Engineer: The target is a DUF2147 domain-containing protein from Alphaproteobacteria: MRHLSFCLAPLMVLNASPAYADSAHVGSEHIKGQWARDDGRSRVEISRCGDDWCAVNLWIKPGTKDEKAGDVLIMTLKPEGDKSLSGSAYDPQRKLTYSIRIKTGAEVMTTEGCFLGLFCRSVQWSRL

The starting binder is a nanobody, numbered sequentially along its chain: EVQLVESGGGLVQAGGSLRLSCVASGIDVSKNVMAWYRQPPGNERDWVATIYKDFIAYADSVKGRFTVSRDNAKNTLYLQMNSLEPEDTATYYCWDKFSKIWGQGTLVTVSS

Where does it sit?

Analyst: Its CDR2 lies against target strand residues Cys49, Cys54 and Val56. Framework Tyr37 and Trp47 meet the target's Lys68 to Gly70 stretch, and CDR3 reaches target Pro92 and Gln93. All structures and binding effects here are computed and would need confirming by experiment.

Engineer: Binder Asp54 touches target Cys49 and hydrogen-bonds to Gly50's backbone, while Tyr58 grazes target Leu58. Is Asp54 to Val with Tyr58 to Met predicted to bind better?

Analyst: No, predicted far worse, with no reliable pose. Valine cannot make that side-chain hydrogen bond, which may contribute. The start remains our reference.

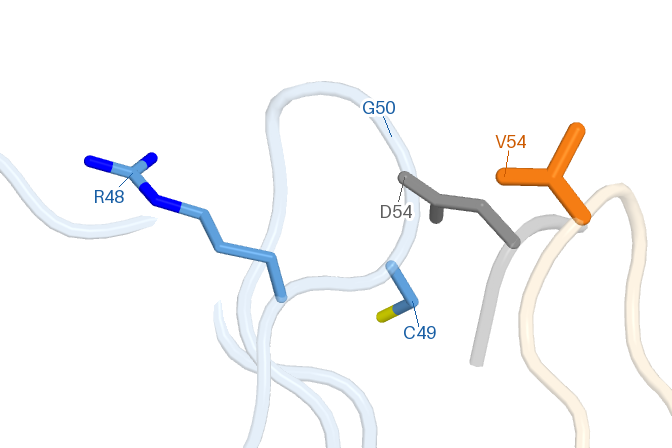
Asp54 to Val, with the old side chain gray, the new one orange, and target Arg48, Cys49 and Gly50 blue. Only one of the repeated predictions is pictured each time, with dashes for its possible hydrogen bonds; the text follows the consensus of the predictions, so the two can differ.

Engineer: Binder Phe98 rests on target Pro92. Is Phe98 to Asp, with Asp54 to Leu beside target Gly50, a gain or a loss?

Analyst: Seemingly a large loss, with no dependable predicted placement. Losing Asp54's hydrogen bond or putting charge against proline could be responsible.

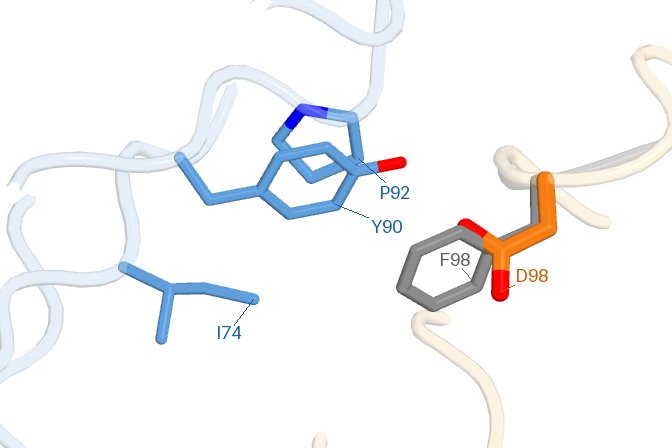
Phe98 to Asp beside target Ile74, Tyr90 and Pro92.

Engineer: Binder Met34 has no steady contact, and Lys100 leans on target Gln93. Any benefit from Met34 to Ile with Lys100 to Gln?

Analyst: Yes, a predicted benefit, so this becomes the reference. Gln100 brushes target Pro92, Gln93 and Lys95, while binder Lys97 gains target Gln93 and Phe98 gains target Ile74. Removing positive charge near Lys95 may help, but neither substitution is isolated.

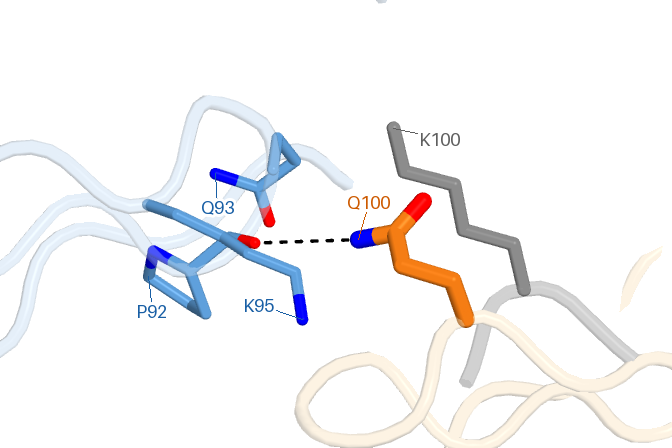
Lys100 to Gln beside target Pro92, Gln93 and Lys95.

Engineer: Binder Tyr52 sits against target Cys49, Cys54 and Ile74, and Asp54 still bonds to Gly50. Does Tyr52 to Phe with Asp54 to Ser bind better?

Analyst: No, predicted far worse, without a settled pose. The tyrosine hydroxyl, the aspartate carboxylate or both may matter.

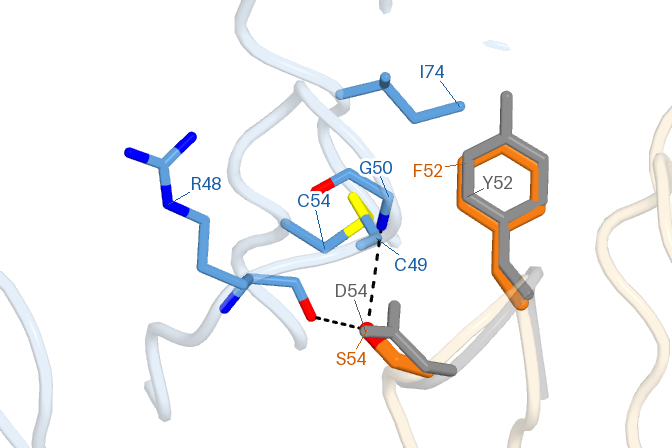
Tyr52 to Phe and Asp54 to Ser near target Cys49, Gly50, Cys54 and Ile74.

Engineer: Binder Lys53 touches target Cys49, and Phe55 covers target Ser47, Cys49, Cys54 and Val56. Lys53 to Arg with Phe55 to Val: gain or loss?

Analyst: A large predicted loss, with no convincing pose. Valine is probably too small for that patch, though arginine may share the blame.

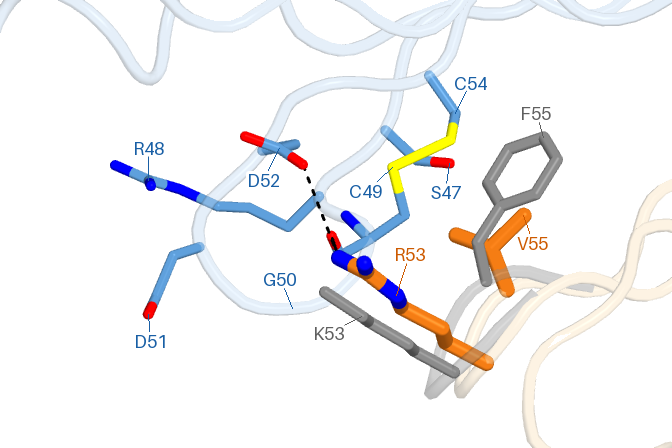
Phe55 to Val and Lys53 to Arg near target Ser47, Cys49 and Cys54.

Engineer: Any benefit from Phe55 to Asp on that patch, with Tyr58 to Pro beside target Leu58?

Analyst: None. It is a severe predicted liability, and the placement is uncertain. Aspartate likely suits the largely nonpolar patch poorly, and proline may distort the binder's strand.

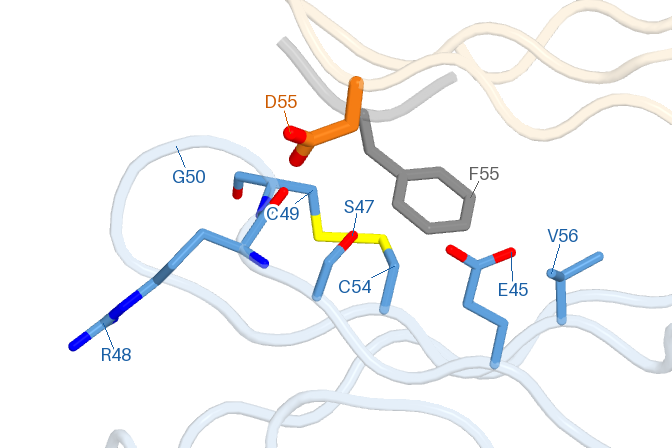
Phe55 to Asp, overlaid on the reference pose, near target Ser47, Cys49, Cys54 and Val56.

Engineer: Binder Ala57 meets target Val56, and Phe98 meets target Ile74 and Pro92. Is Ala57 to Val with Phe98 to Asn the better candidate?

Analyst: Yes, predicted better, and both carry forward. Val57 reaches target Glu45 as well as Val56, and Asn98 makes a backbone hydrogen bond with target Lys95. Binder Thr50 gains target Val72, while Lys53 leaves target Cys49. Either the fuller packing or the new bond could explain it.

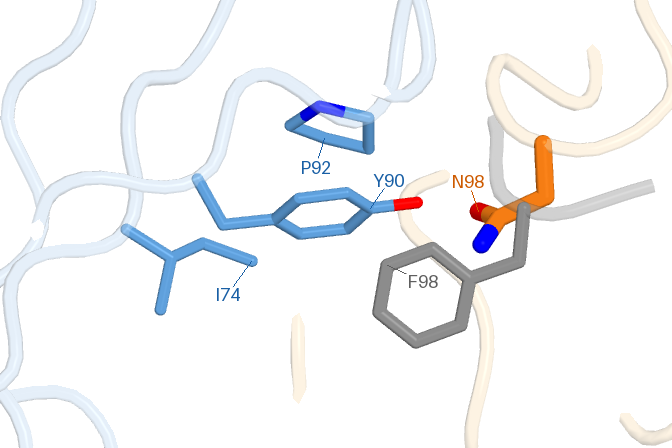
Phe98 to Asn beside target Ile74, Tyr90 and Pro92.

Engineer: Take Tyr52 to Val, at the target's cysteines and Ile74, with Val57 to Leu, at its Glu45 and Val56. Gain or loss?

Analyst: A heavy loss, as modelled. Val52 trades target Cys49 for Val72, and Leu57 trades target Glu45 for Cys54. Binder Lys53 gains a salt bridge to target Asp52, but Thr50 loses its bond to target Gly70, and binder Asp60 nears the like-charged Glu45. Removing the ring may shift the whole interface.

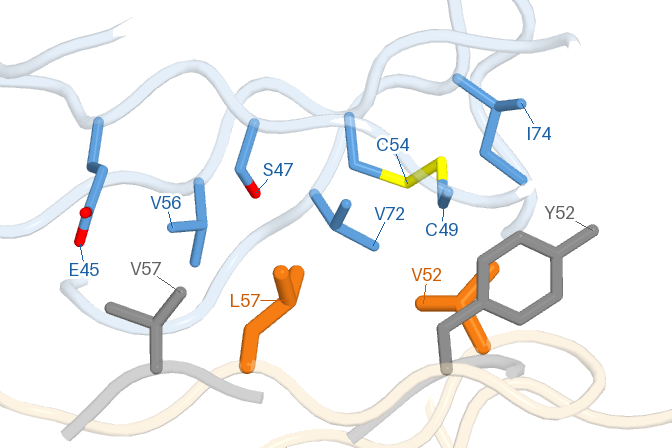
Tyr52 to Val and Val57 to Leu near target Cys49, Cys54, Val56 and Ile74.

Engineer: Binder Asn98 bonds to target Lys95, and Gln100 skims target Gln93. Any benefit from reverting Asn98 to Phe and Gln100 to Lys?

Analyst: None, a large predicted liability. Phe98 contacts target Ile74, Tyr90 and Pro92, and Lys100 touches Gln93 and bonds to its backbone. Losing the Lys95 bond and restoring positive charge may outweigh those additions.

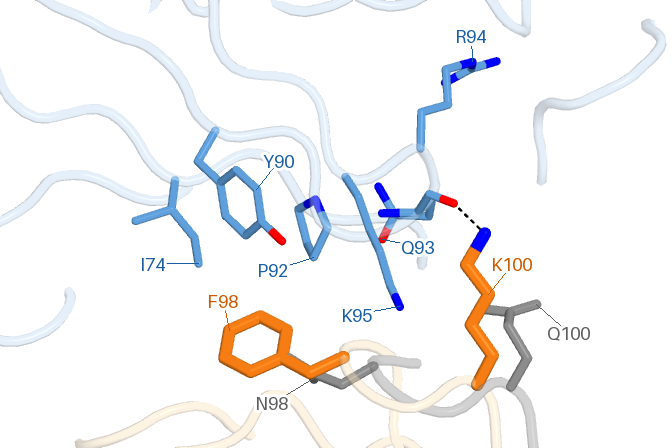
Asn98 to Phe and Gln100 to Lys near target Tyr90, Pro92, Gln93 and Lys95.

Engineer: Binder Asp28 makes no lasting contact, and Val57 touches target Glu45 and Val56. Does Asp28 to Ile with Val57 to Ala bind better?

Analyst: No, predicted comparable, so the reference stays. Ile28 also lacks steady contact, and Ala57 keeps only Val56. This hints that Asn98 matters more than Val57 in their joint gain.

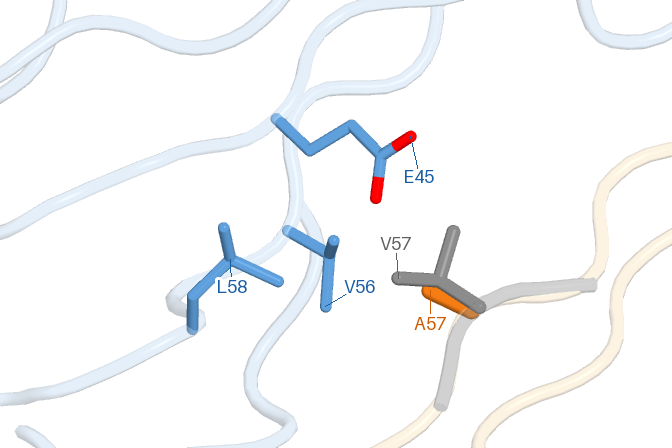
Val57 to Ala beside target Glu45, Val56 and Leu58.

Engineer: Binder Lys97 forms a salt bridge with target Asp71, touches Gln93 and lies near target Lys68. Is Lys97 to Thr a gain or a loss?

Analyst: A predicted gain, and the new reference. Thr97 nestles against target Pro92 and Gln93. Compact packing and relief from Lys68's repulsion plausibly outweigh the lost salt bridge.

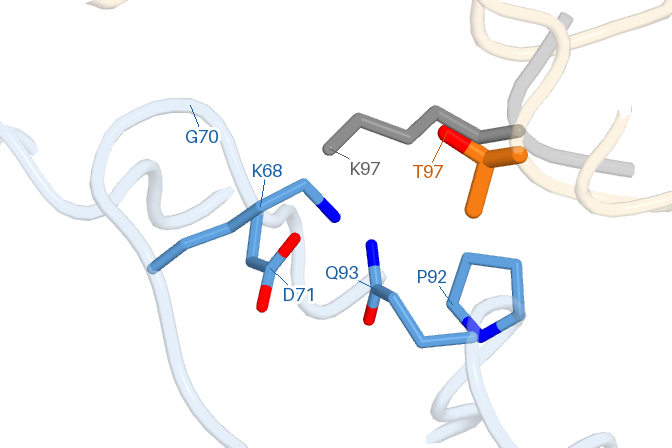
Lys97 to Thr among target Lys68, Asp71, Pro92 and Gln93.

Engineer: Binder Val33 contacts target Val72, and Trp95 just reaches target Lys68. Any benefit from Val33 to Met with Trp95 to Asp?

Analyst: None. It is a predicted liability. Met33 adds target Ile74 and Pro92, but Asp95 has no stable contact, and binder Tyr37 and Thr50 lose their bonds to the backbone of target Ala69 and Gly70. Those bonds may be worth more than the extra packing.

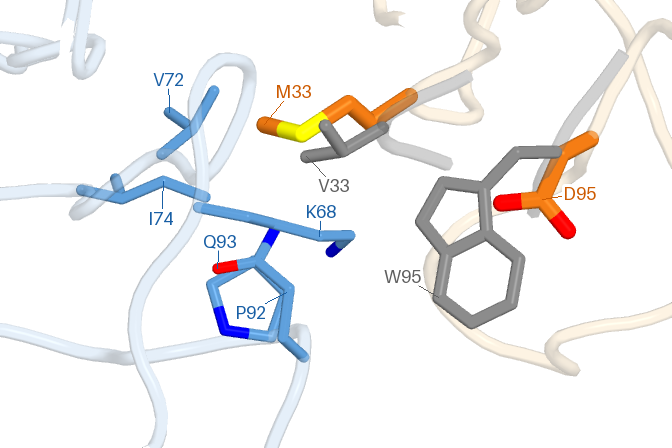
Val33 to Met and Trp95 to Asp near target Lys68, Val72, Ile74 and Pro92.

Engineer: Is Val57 to Leu alone, against target Glu45 and Val56, predicted to bind better?

Analyst: No, predicted comparable, and it is not kept. Leu57 holds both contacts, though binder Asp54 loses its bond to target Gly50. That points to Tyr52 to Val as the likelier problem in the earlier pairing.

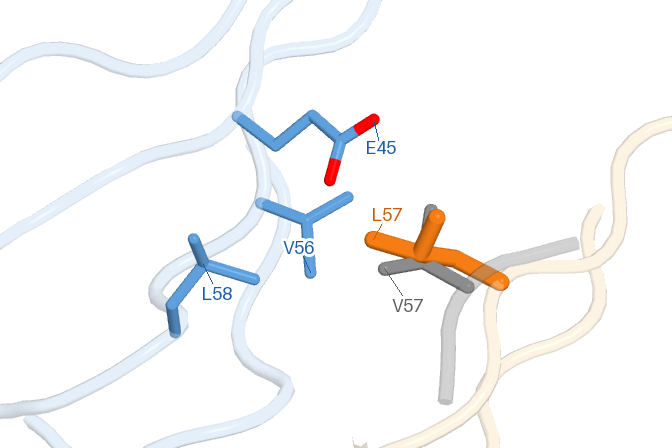
Val57 to Leu beside target Glu45, Val56 and Leu58.

Engineer: Binder Thr97 lies on target Pro92 and Gln93, and Asn98 bonds to target Lys95. Thr97 to Ala with Asn98 to Val: gain or loss?

Analyst: Seemingly neither, a predicted wash that leaves the reference unchanged. Ala97 keeps both contacts, and Val98 retains the backbone bond while touching Pro92. Neither polar side chain appears essential.

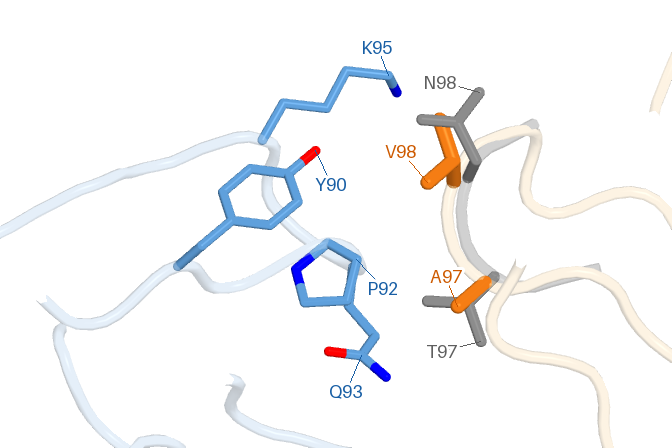
Thr97 to Ala and Asn98 to Val near target Pro92, Gln93 and Lys95.

Engineer: Any benefit from Val33 to Phe, at target Val72, with Thr97 to Trp, at target Pro92 and Gln93?

Analyst: None. It is predicted far worse, with no trustworthy pose. One or both rings probably crowd the interface.

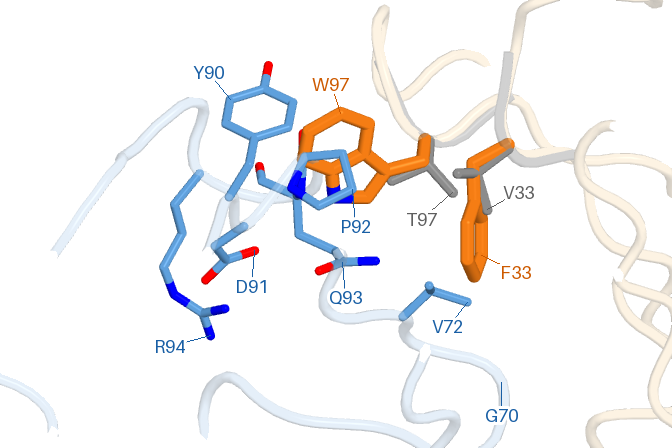
Thr97 to Trp and Val33 to Phe, overlaid on the reference pose, near target Val72, Pro92 and Gln93.

Engineer: In the reference, binder Thr50 and Gln100 bond to the backbones of target Gly70 and Gln93, respectively. Is Thr50 to Gln with Gln100 to Ala the better candidate?

Analyst: No, predicted far worse. Gln50 keeps its bond, while Ala100 loses steady contact. The missing Gln93 bond may be costly, or the longer Gln50 may fit poorly.

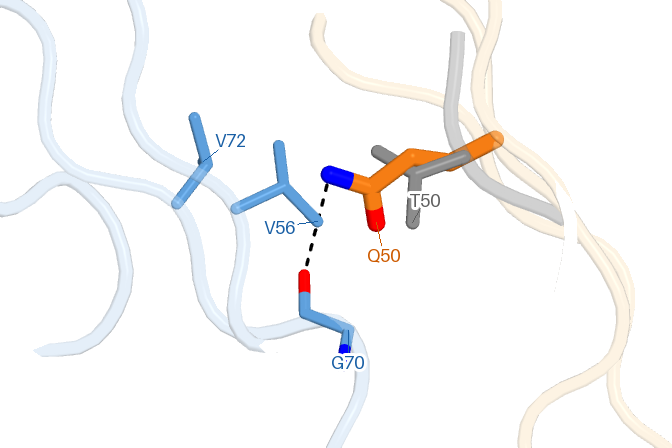
Thr50 to Gln beside target Val56, Gly70 and Val72.

Engineer: Binder Asn98 has that backbone bond with target Lys95. Is Asn98 to Ala a gain or a loss?

Analyst: Neither, by prediction, so Asn98 stays. Ala98 makes the same bond, presumably because it needs only the binder's main chain.

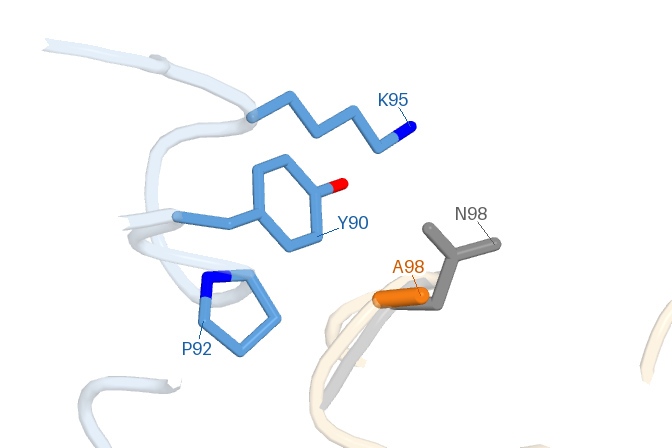
Asn98 to Ala beside target Tyr90, Pro92 and Lys95.

Engineer: Which candidate is best overall?

Analyst: The one carrying Met34 to Ile, Ala57 to Val, Lys97 to Thr, Phe98 to Asn and Lys100 to Gln. It has a confidently modelled interface and is predicted far better than the start: EVQLVESGGGLVQAGGSLRLSCVASGIDVSKNVIAWYRQPPGNERDWVATIYKDFIVYADSVKGRFTVSRDNAKNTLYLQMNSLEPEDTATYYCWDTNSQIWGQGTLVTVSS

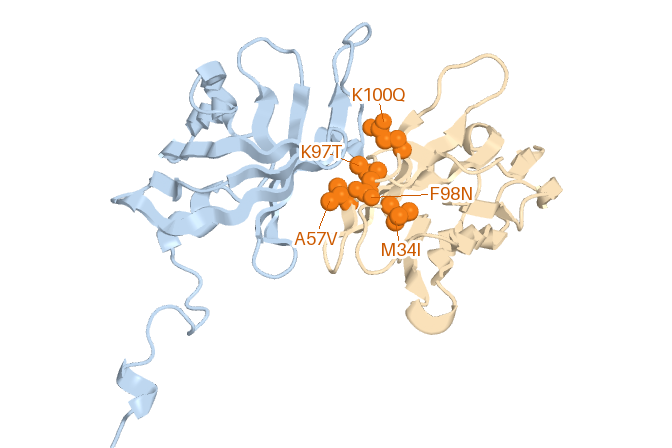
The final complex, with the target pale blue, the binder pale orange and substituted side chains as orange spheres.

Engineer: What does this target want from a binder?

Analyst: The predictions favor aromatic Tyr52 and Phe55 over the target's Cys49 and Cys54, with binder Asp54 beside target Gly50, though that evidence comes from paired substitutions. They also favor keeping the bonds from binder Tyr37 and Thr50 to the target backbone at Ala69 and Gly70, where binder Trp47 also rests.

In CDR3, they favor modest, uncharged side chains: threonine or alanine at 97 against target Pro92 and Gln93, asparagine, valine or alanine at 98 with its backbone bond to target Lys95, and glutamine at 100. Binder position 57 accepts alanine, valine or leucine.

They disfavor candidates that shrink the CDR2 rings, enlarge binder positions 33 and 97 together, or put lysine near the target's Lys68 or Lys95. Extra packing appears a poor trade when it costs backbone hydrogen bonds.